User: The target is a DUF2158 domain-containing protein from Pseudomonadota: MDLKPGDIVMLKSGGQAMTVAEAGEDSAVCLWMGEEGDLFRETLPLAVLDSIAVEVDDEDDNDDLDEDEQTKVA

The starting antibody Fv, numbered sequentially along each chain, is: VH: EVQLVESGGGLVQPGGSLRLSCAASGFESDFYFIHWVRQAPGKGLEWLGEIFADLGFTDYADSVKGRFTISADTSKNTAYLQMNSLRAEDTAVYYCAREGYDDDSFALDYWGQGTLVTVSS VL: DIQMTQSPSSLSASVGDRVTITCRASQDISSRLAWYQQKPGKAPKLLIYSADKLQSGVPSRFSGSGSGTDFTLTISSLQPEDFATYYCQQQKYSKNTFGQGTKVEIK

Predicted starting complex, target first:
């Protein structure tokens, strides 16, 4: 798993999506926002993380939907 | 070597605004938090807030939330503290400090020299 | 928010004394605690991180211990340059709060 700053991850057990701040060889610093908007971070082993792809708008017709990421975690 | 230099302190009237800068140099990594911490005369350290400079995530102490805003310009390696609606109790020396991640450490390993802000009529 | 309470607020000791400062967190913070030294007119300096790990360049007479809610900074043999105020800070929860400080005076 090749992680970069800004990538979205979650624990393999599920739960809140997190943003990668820095990725090392065996671990990554992950950021997330708490329920009150508090900023948390933790160093987590890569072995417990899954990356999450950010889905792009795939509409073919004219629409007025702006591209906003709905899976992004602060 | 890592250095942090605060600037922009001075005298301001109550209700006024002031912007402080924290210029960083010598960092080998682009991935760090900058914290703002103040110390009123004769008092202890008060944490004000933080920014993850590269991605712009912020958090604030309740005492300043809504009045203070932290931002960063990574092209200049500089963080900013915008202070609005200043009060006499905001009089303090303002420090910026870096948080690194080495060895699961999230401690403030580098500090600037501080800049004095005086809020007085 | 997490409250950090230091004890004592001040103390006086002689060169060579063993000095102990305590810090109590209002909630369990595991080992996410740092200790800082601040001399008059200077910025704080990191001494101990992760409760018991010595920062590079800090003399070995400084040590930290504890986990959970109760933490201790020890200076095994006080030196004249150790006259300063010492602060603890928790970093497990957001709002990275500091203790109120402990002033160490040299007789």
């Amino acid at each position: 798993m090749d992680l970069k700053p800004g990538d979205i991850v979650m624990l393999k057990s599920g739960g809140q999506a997190m943003t990668v701040a820095e990725a090392g060889e065996d671990s990554a610093v992950c950021l997330w926002m708490g329920e009150e908007g508090d900023l948390f971070r933790e160093t987590l082993p890569l072995a417990v993380l899954d990356s999450i792809a950010v889905e792009v708008d795939d509409e073919d017709d004219n629409d007025d939907l702006d591209e906003d990421e709905q899976t992004k975690v602060a | 070597e890592v250095q942090l230099v605060e600037s922009g302190g001075g005298l301001v009237q109550p209700g006024g605004s002031l912007r402080l800068s924290c210029a960083a140099s010598g960092f080998e990594s682009d991935f760090y938090f900058i914290h703002w911490v103040r110390q009123a005369p004769g008092k202890g350290l008060e944490w004000l807030g933080e920014i993850f400079a590269d991605l712009g995530f912020t958090d604030y102490a309740d005492s300043v939330k809504g009045r203070f805003t932290i931002s960063a310009d990574t092209s200049k390696n500089t963080a900013y503290l915008q202070m609005n609606s200043l009060r006499a109790e905001d009089t303090a020396v303002y420090y910026c400090a870096r948080e690194g991640y080495d060895d699961d450490s999230f401690a403030l390993d580098y500090w600037g020299q501080g800049t004095l802000v005086t809020v007085s009529s | 928010d997490i409250q950090m309470t230091q004890s004592p607020s001040s103390l006086s000791a002689s060169v060579g004394d063993r000095v102990t400062i305590t810090c109590r967190a209002s909630q369990d913070i595991s080992s996410r605690l740092a200790w800082y030294q601040q001399k008059p007119g200077k910025a704080p300096k990191l001494l101990i991180y992760s409760a018991d790990k010595l920062q590079s360049g800090v003399p070995s007479r400084f040590s930290g211990s504890g986990s959970g809610t109760d933490f201790t900074l020890t200076i095994s043999s006080l030196q004249p340059e150790d006259f300063a105020t010492y602060y603890c800070q928790q970093q497990k929860y957001s709002k990275n709060t500091f203790g109120q400080g402990t002033k160490v005076e040299i007789k």

Where does it sit?

Advisor: It lies mostly across the target's strands. Heavy F33, F52, F57 and F106 cover a largely hydrophobic patch including A21, V29, L31 and L39. Nearby, heavy E50 and E99 pair with target R41, light R32 with E42, and light K95 with D38. All structures and binding outcomes here are computed estimates, and none has been measured.

User: What does heavy F33W + light S94T do to the starting baseline?

Advisor: It is expected to hurt. Heavy F33 rests on target L31, L39 and R41, while light S94 hydrogen-bonds to D38. The variant has no reliable pose, so crowding by the larger side chains is only a guess.

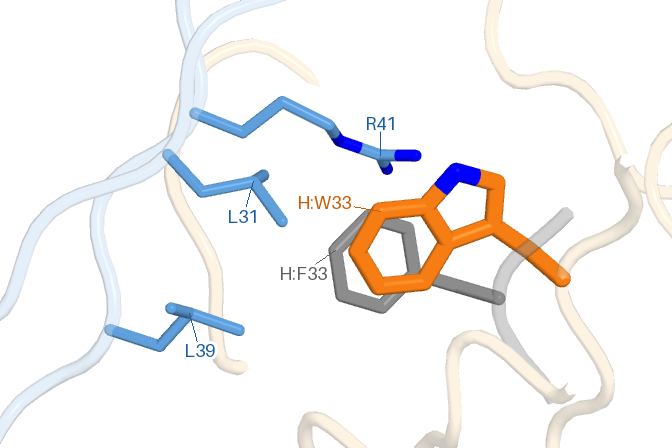
Heavy F33W beside target L31, L39 and R41, with the old side chain gray, the new one orange and target residues blue. Dashes in these pictures mark polar contacts in a single prediction; the text counts only contacts that most of the models share.

User: How about heavy T58P + E99D?

Advisor: This is predicted to weaken binding, and its placement is uncertain. T58 only grazes target M33 and L39, but proline could distort CDR-H2. Aspartate keeps the charge of E99 yet may be too short for its salt bridge with target R41.

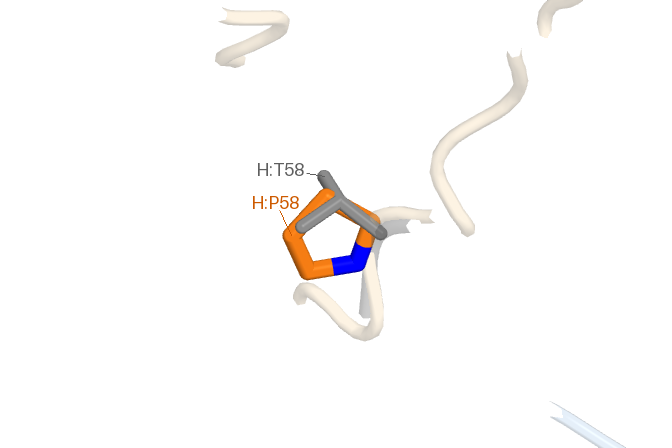
Heavy T58P, with no target residue near enough to draw.

User: And heavy L55F + F57L?

Advisor: The pair is predicted to be harmless, with no real gain. Position 55 goes from brushing target G6 and T19 to lying against P5 and G6. Leucine at 57 keeps L31 and L39 but gives up T19. These effects may offset each other, and the baseline stays.

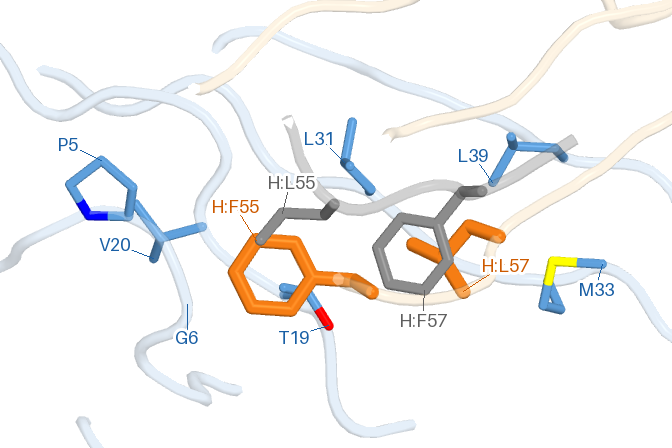
Heavy L55F + F57L among target P5, G6, T19, L31 and L39.

User: What happens with light S94P + N96F?

Advisor: It is predicted to bind far better and becomes the baseline. In CDR-L3, proline gives up the serine's hydrogen bond to target D38 but nestles against D38, L39 and F40. F96 leans on R41, which asparagine hardly reached. Heavy F57 also gains M33, and light K92 pairs with E42. A stiffer loop and an aromatic ring against arginine could both contribute.

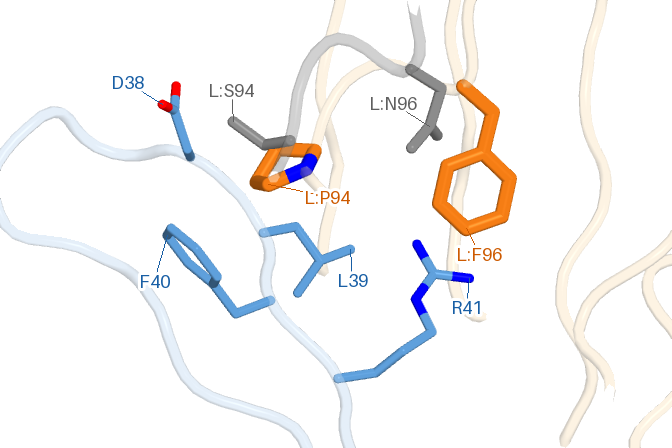
Light S94P + N96F against target D38, L39, F40 and R41.

User: What about heavy F57V + E99W?

Advisor: That is expected to hurt badly, and no dependable pose emerges. Valine has less reach than F57, which spans target T19, M33 and L39. Tryptophan replaces a salt-bridge partner of R41 with uncharged bulk. Either could be responsible.

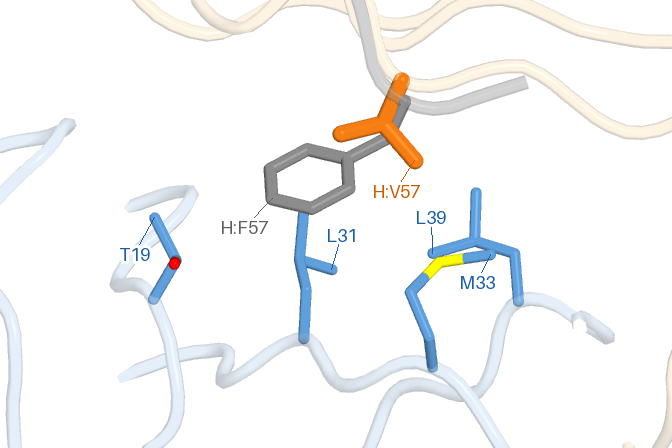
Heavy F57V near target T19, L31, M33 and L39, laid onto the earlier design's pose.

User: And heavy F57L + F106W?

Advisor: Binding is predicted to weaken sharply. Position 57 trades target T19 and M33 for L31 while keeping L39. W106 touches V29 and R41, as phenylalanine does, and light K92 loses its salt bridge with E42. Since F57L appeared in a neutral pair, tryptophan is the likelier cause, though the contacts hardly explain so large a drop.

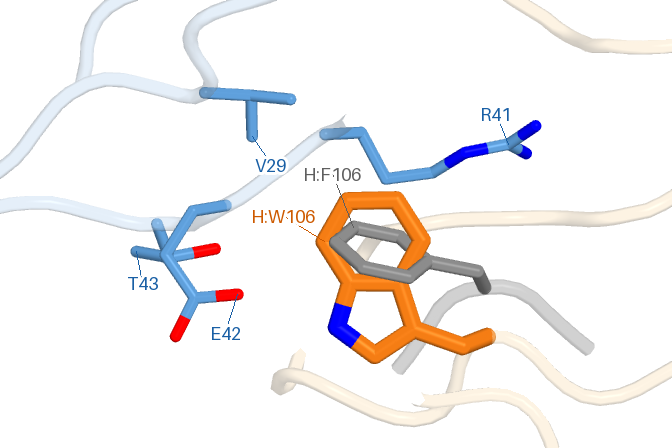
Heavy F106W beside target V29, R41, E42 and T43.

User: How does heavy F33W + light K92Y fare?

Advisor: It is predicted to be harmful. W33 meets the same target residues as F33, but its heavy-chain neighbors lose contact: E50 with L39, F52 with L31 and F57 with M33. That suggests crowding. Light Y92 also forfeits the lysine's salt bridge with E42 and finds no lasting replacement.

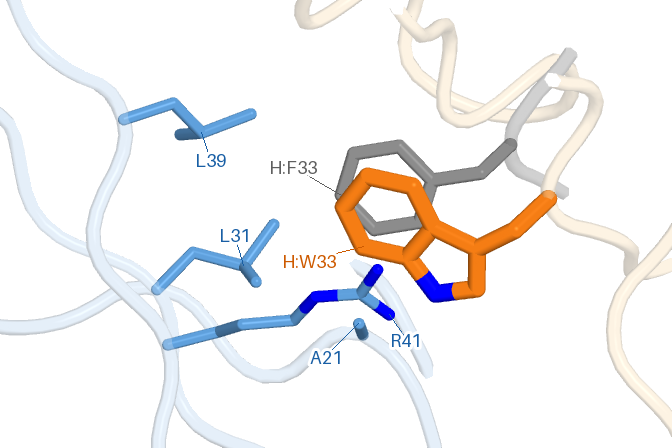
Heavy F33W near target A21, L31, L39 and R41.

User: What does heavy L55K + Y101L do?

Advisor: This step is expected to help, and both changes join the baseline. K55 settles against target T19, which leucine only skimmed, and its positive charge may suit this acidic target. In CDR-H3, L101 keeps the tyrosine's contact with E22 and adds A21, perhaps fitting more closely against that small side chain.

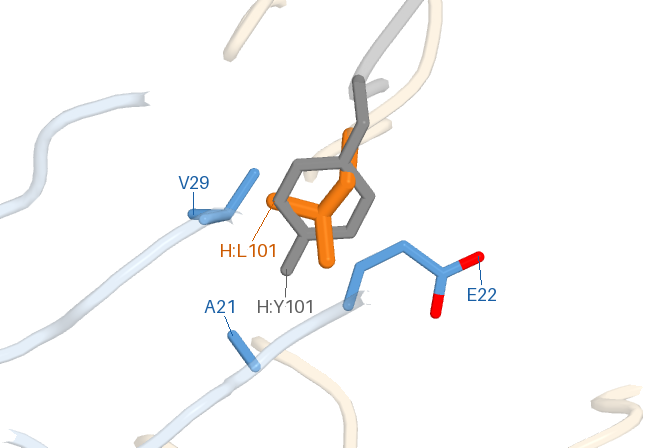
Heavy Y101L next to target A21, E22 and V29.

User: And heavy F57T + F106A?

Advisor: The variant is predicted to bind much worse and cannot be placed with confidence. F57 covers target T19, M33 and L39, while F106 covers V29, R41 and E42. Shrinking both probably removes too much nonpolar surface.

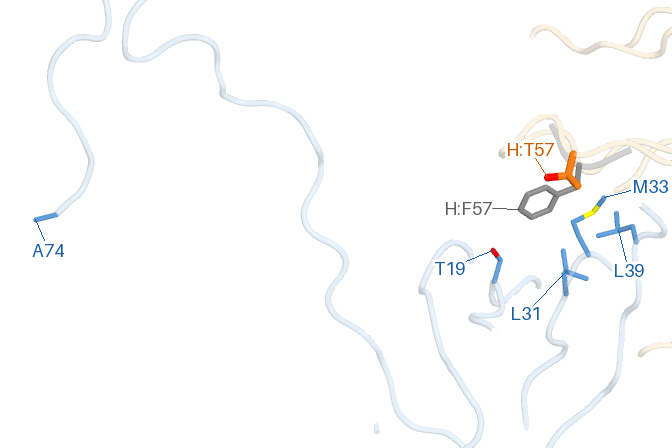
Heavy F57T near target T19, L31, M33 and L39.

User: What about heavy K55L + light P94S?

Advisor: Restoring these starting residues is expected to hurt. Heavy L55 slips back to grazing target G6 and T19. Light S94 regains its hydrogen bond to D38 but loses L39. Heavy F31 also leaves G6, and light K95 loses its salt bridge with D38, although a repulsion between heavy D59 and D38 disappears too. The restored hydrogen bond apparently cannot offset the losses.

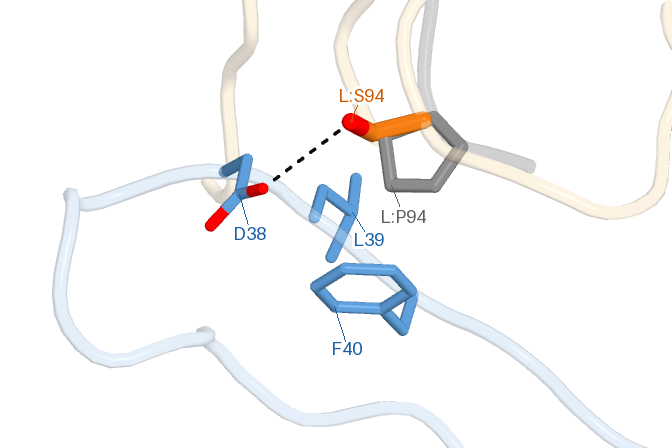
Light P94S beside target D38, L39 and F40.

User: How about heavy F57A + light R32Y?

Advisor: It is predicted to be very harmful, with no trustworthy pose. Alanine removes the ring lying on target T19, M33 and L39, and tyrosine cannot replace the arginine's salt bridge with E42. Their separate costs are unknown.

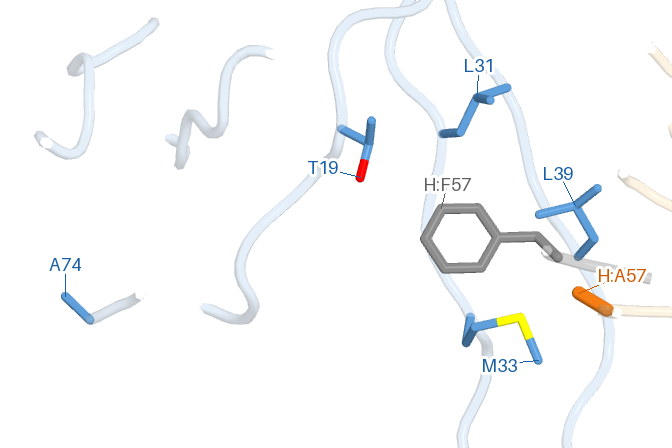
Heavy F57A near target T19, L31, M33 and L39.

User: And heavy F33L + D102E?

Advisor: The pair is predicted to strengthen binding and is carried forward. L33 keeps target L31 but lets go of L39 and R41, while neither acid at 102 touches the target consistently. Heavy F52 gains T19 and L101 gains V29, whereas heavy F57 loses T19 and light P94 loses L39. A smaller residue at 33 may let its neighbors settle, but the contacts show no obvious net gain.

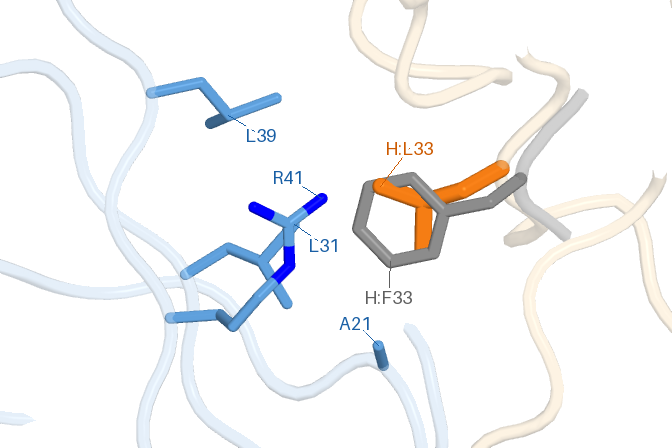
Heavy F33L near target A21, L31, L39 and R41.

User: What happens with heavy D59V + L101F?

Advisor: It is predicted to bind worse. Valine removes the repulsion with target D38, but also the aspartate's hydrogen bond to the L39 backbone, and light K95 loses its salt bridge with D38. F101 adds L31 and heavy F31 gains A21, yet heavy L33 loses L31 and F52 loses A21. The larger ring may simply displace its neighbors.

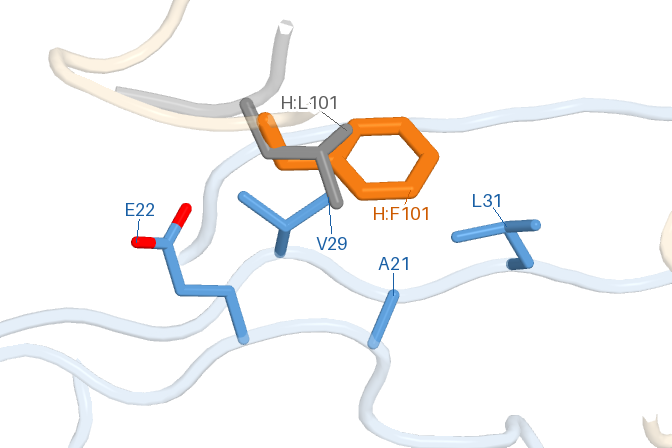
Heavy L101F against target A21, E22, V29 and L31.

User: What about heavy S29F + F57L?

Advisor: This is expected to help, so it becomes the baseline. S29 just brushes target P5, and F29 makes no stable target contact. L57 keeps M33 and L39 and adds L31. Heavy K55 gains a hydrogen bond to the G6 backbone and light P94 recovers L39, though heavy L101 loses V29. F57L has now appeared in pairs with differing outcomes, so any benefit may depend on its surroundings, or come from F29 shaping CDR-H1.

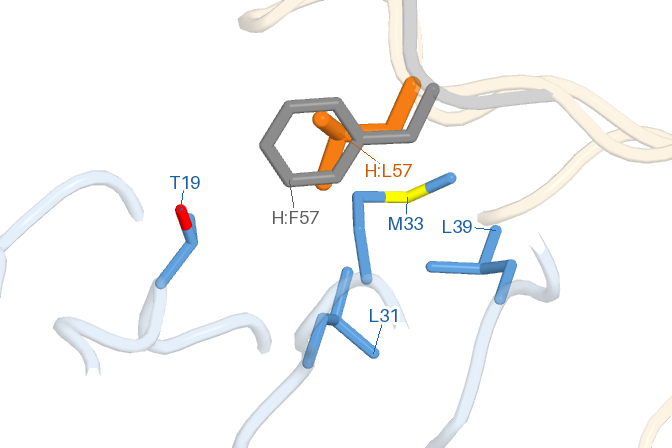
Heavy F57L among target T19, L31, M33 and L39.

User: And heavy L33I + D54G?

Advisor: It is predicted to weaken binding greatly. I33 still touches target L31, and position 54 loses only a glancing contact with G6. However, heavy F31 leaves G6, K55 loses its backbone hydrogen bond there, and L57 leaves L31. Glycine may loosen CDR-H2, or isoleucine's branching may shift the packing.

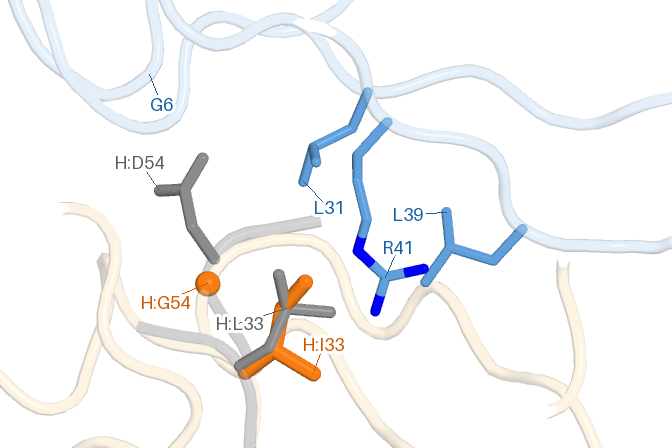
Heavy L33I + D54G near target G6, L31, L39 and R41.

User: Which design comes out best overall?

Advisor: The one with heavy S29F + F33L + L55K + F57L + Y101L + D102E and light S94P + N96F. It has a confidently modelled interface and is predicted to bind far better than the start.

Its sequence is: VH: EVQLVESGGGLVQPGGSLRLSCAASGFEFDFYLIHWVRQAPGKGLEWLGEIFADKGLTDYADSVKGRFTISADTSKNTAYLQMNSLRAEDTAVYYCAREGLEDDSFALDYWGQGTLVTVSS VL: DIQMTQSPSSLSASVGDRVTITCRASQDISSRLAWYQQKPGKAPKLLIYSADKLQSGVPSRFSGSGSGTDFTLTISSLQPEDFATYYCQQQKYPKFTFGQGTKVEIK

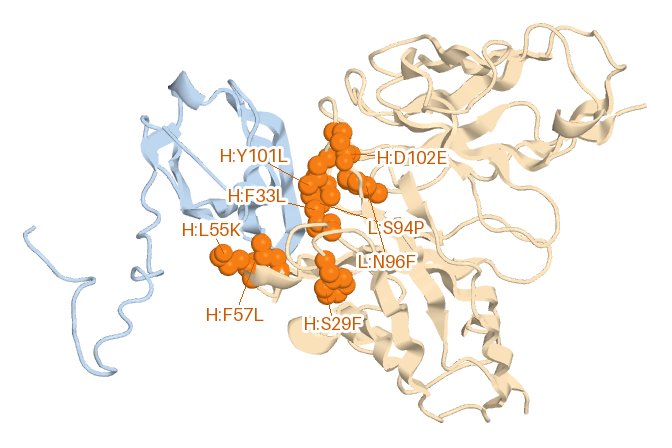
The whole final complex, with the target pale blue, the binder pale orange and side chains differing from the start as orange spheres.

User: So what does this target want from a binder?

Advisor: The predictions favor nonpolar packing flanked by matched charges, though the changes came in pairs, so individual preferences are inferences.

Over target A21, V29, L31, M33 and L39, they favor leucine at heavy 33, 57 and 101, with phenylalanine at heavy 52 and 106. Along target D38 to R41, they favor light P94 and F96, the pair behind the largest predicted gain.

For charges, they favor keeping heavy E50 and E99 at target R41, light R32 and K92 at E42, and light K95 at D38. Heavy K55 and D59 supply hydrogen bonds to the target backbone at G6 and L39, and heavy D104 supplies one to T43.

They argue against tryptophan at heavy 33, 99 or 106, small residues at heavy 57 or 106, and removing salt-bridge partners. Proline at heavy 58 and glycine at heavy 54 also look risky, possibly because they disturb the loop that carries so much of this interface.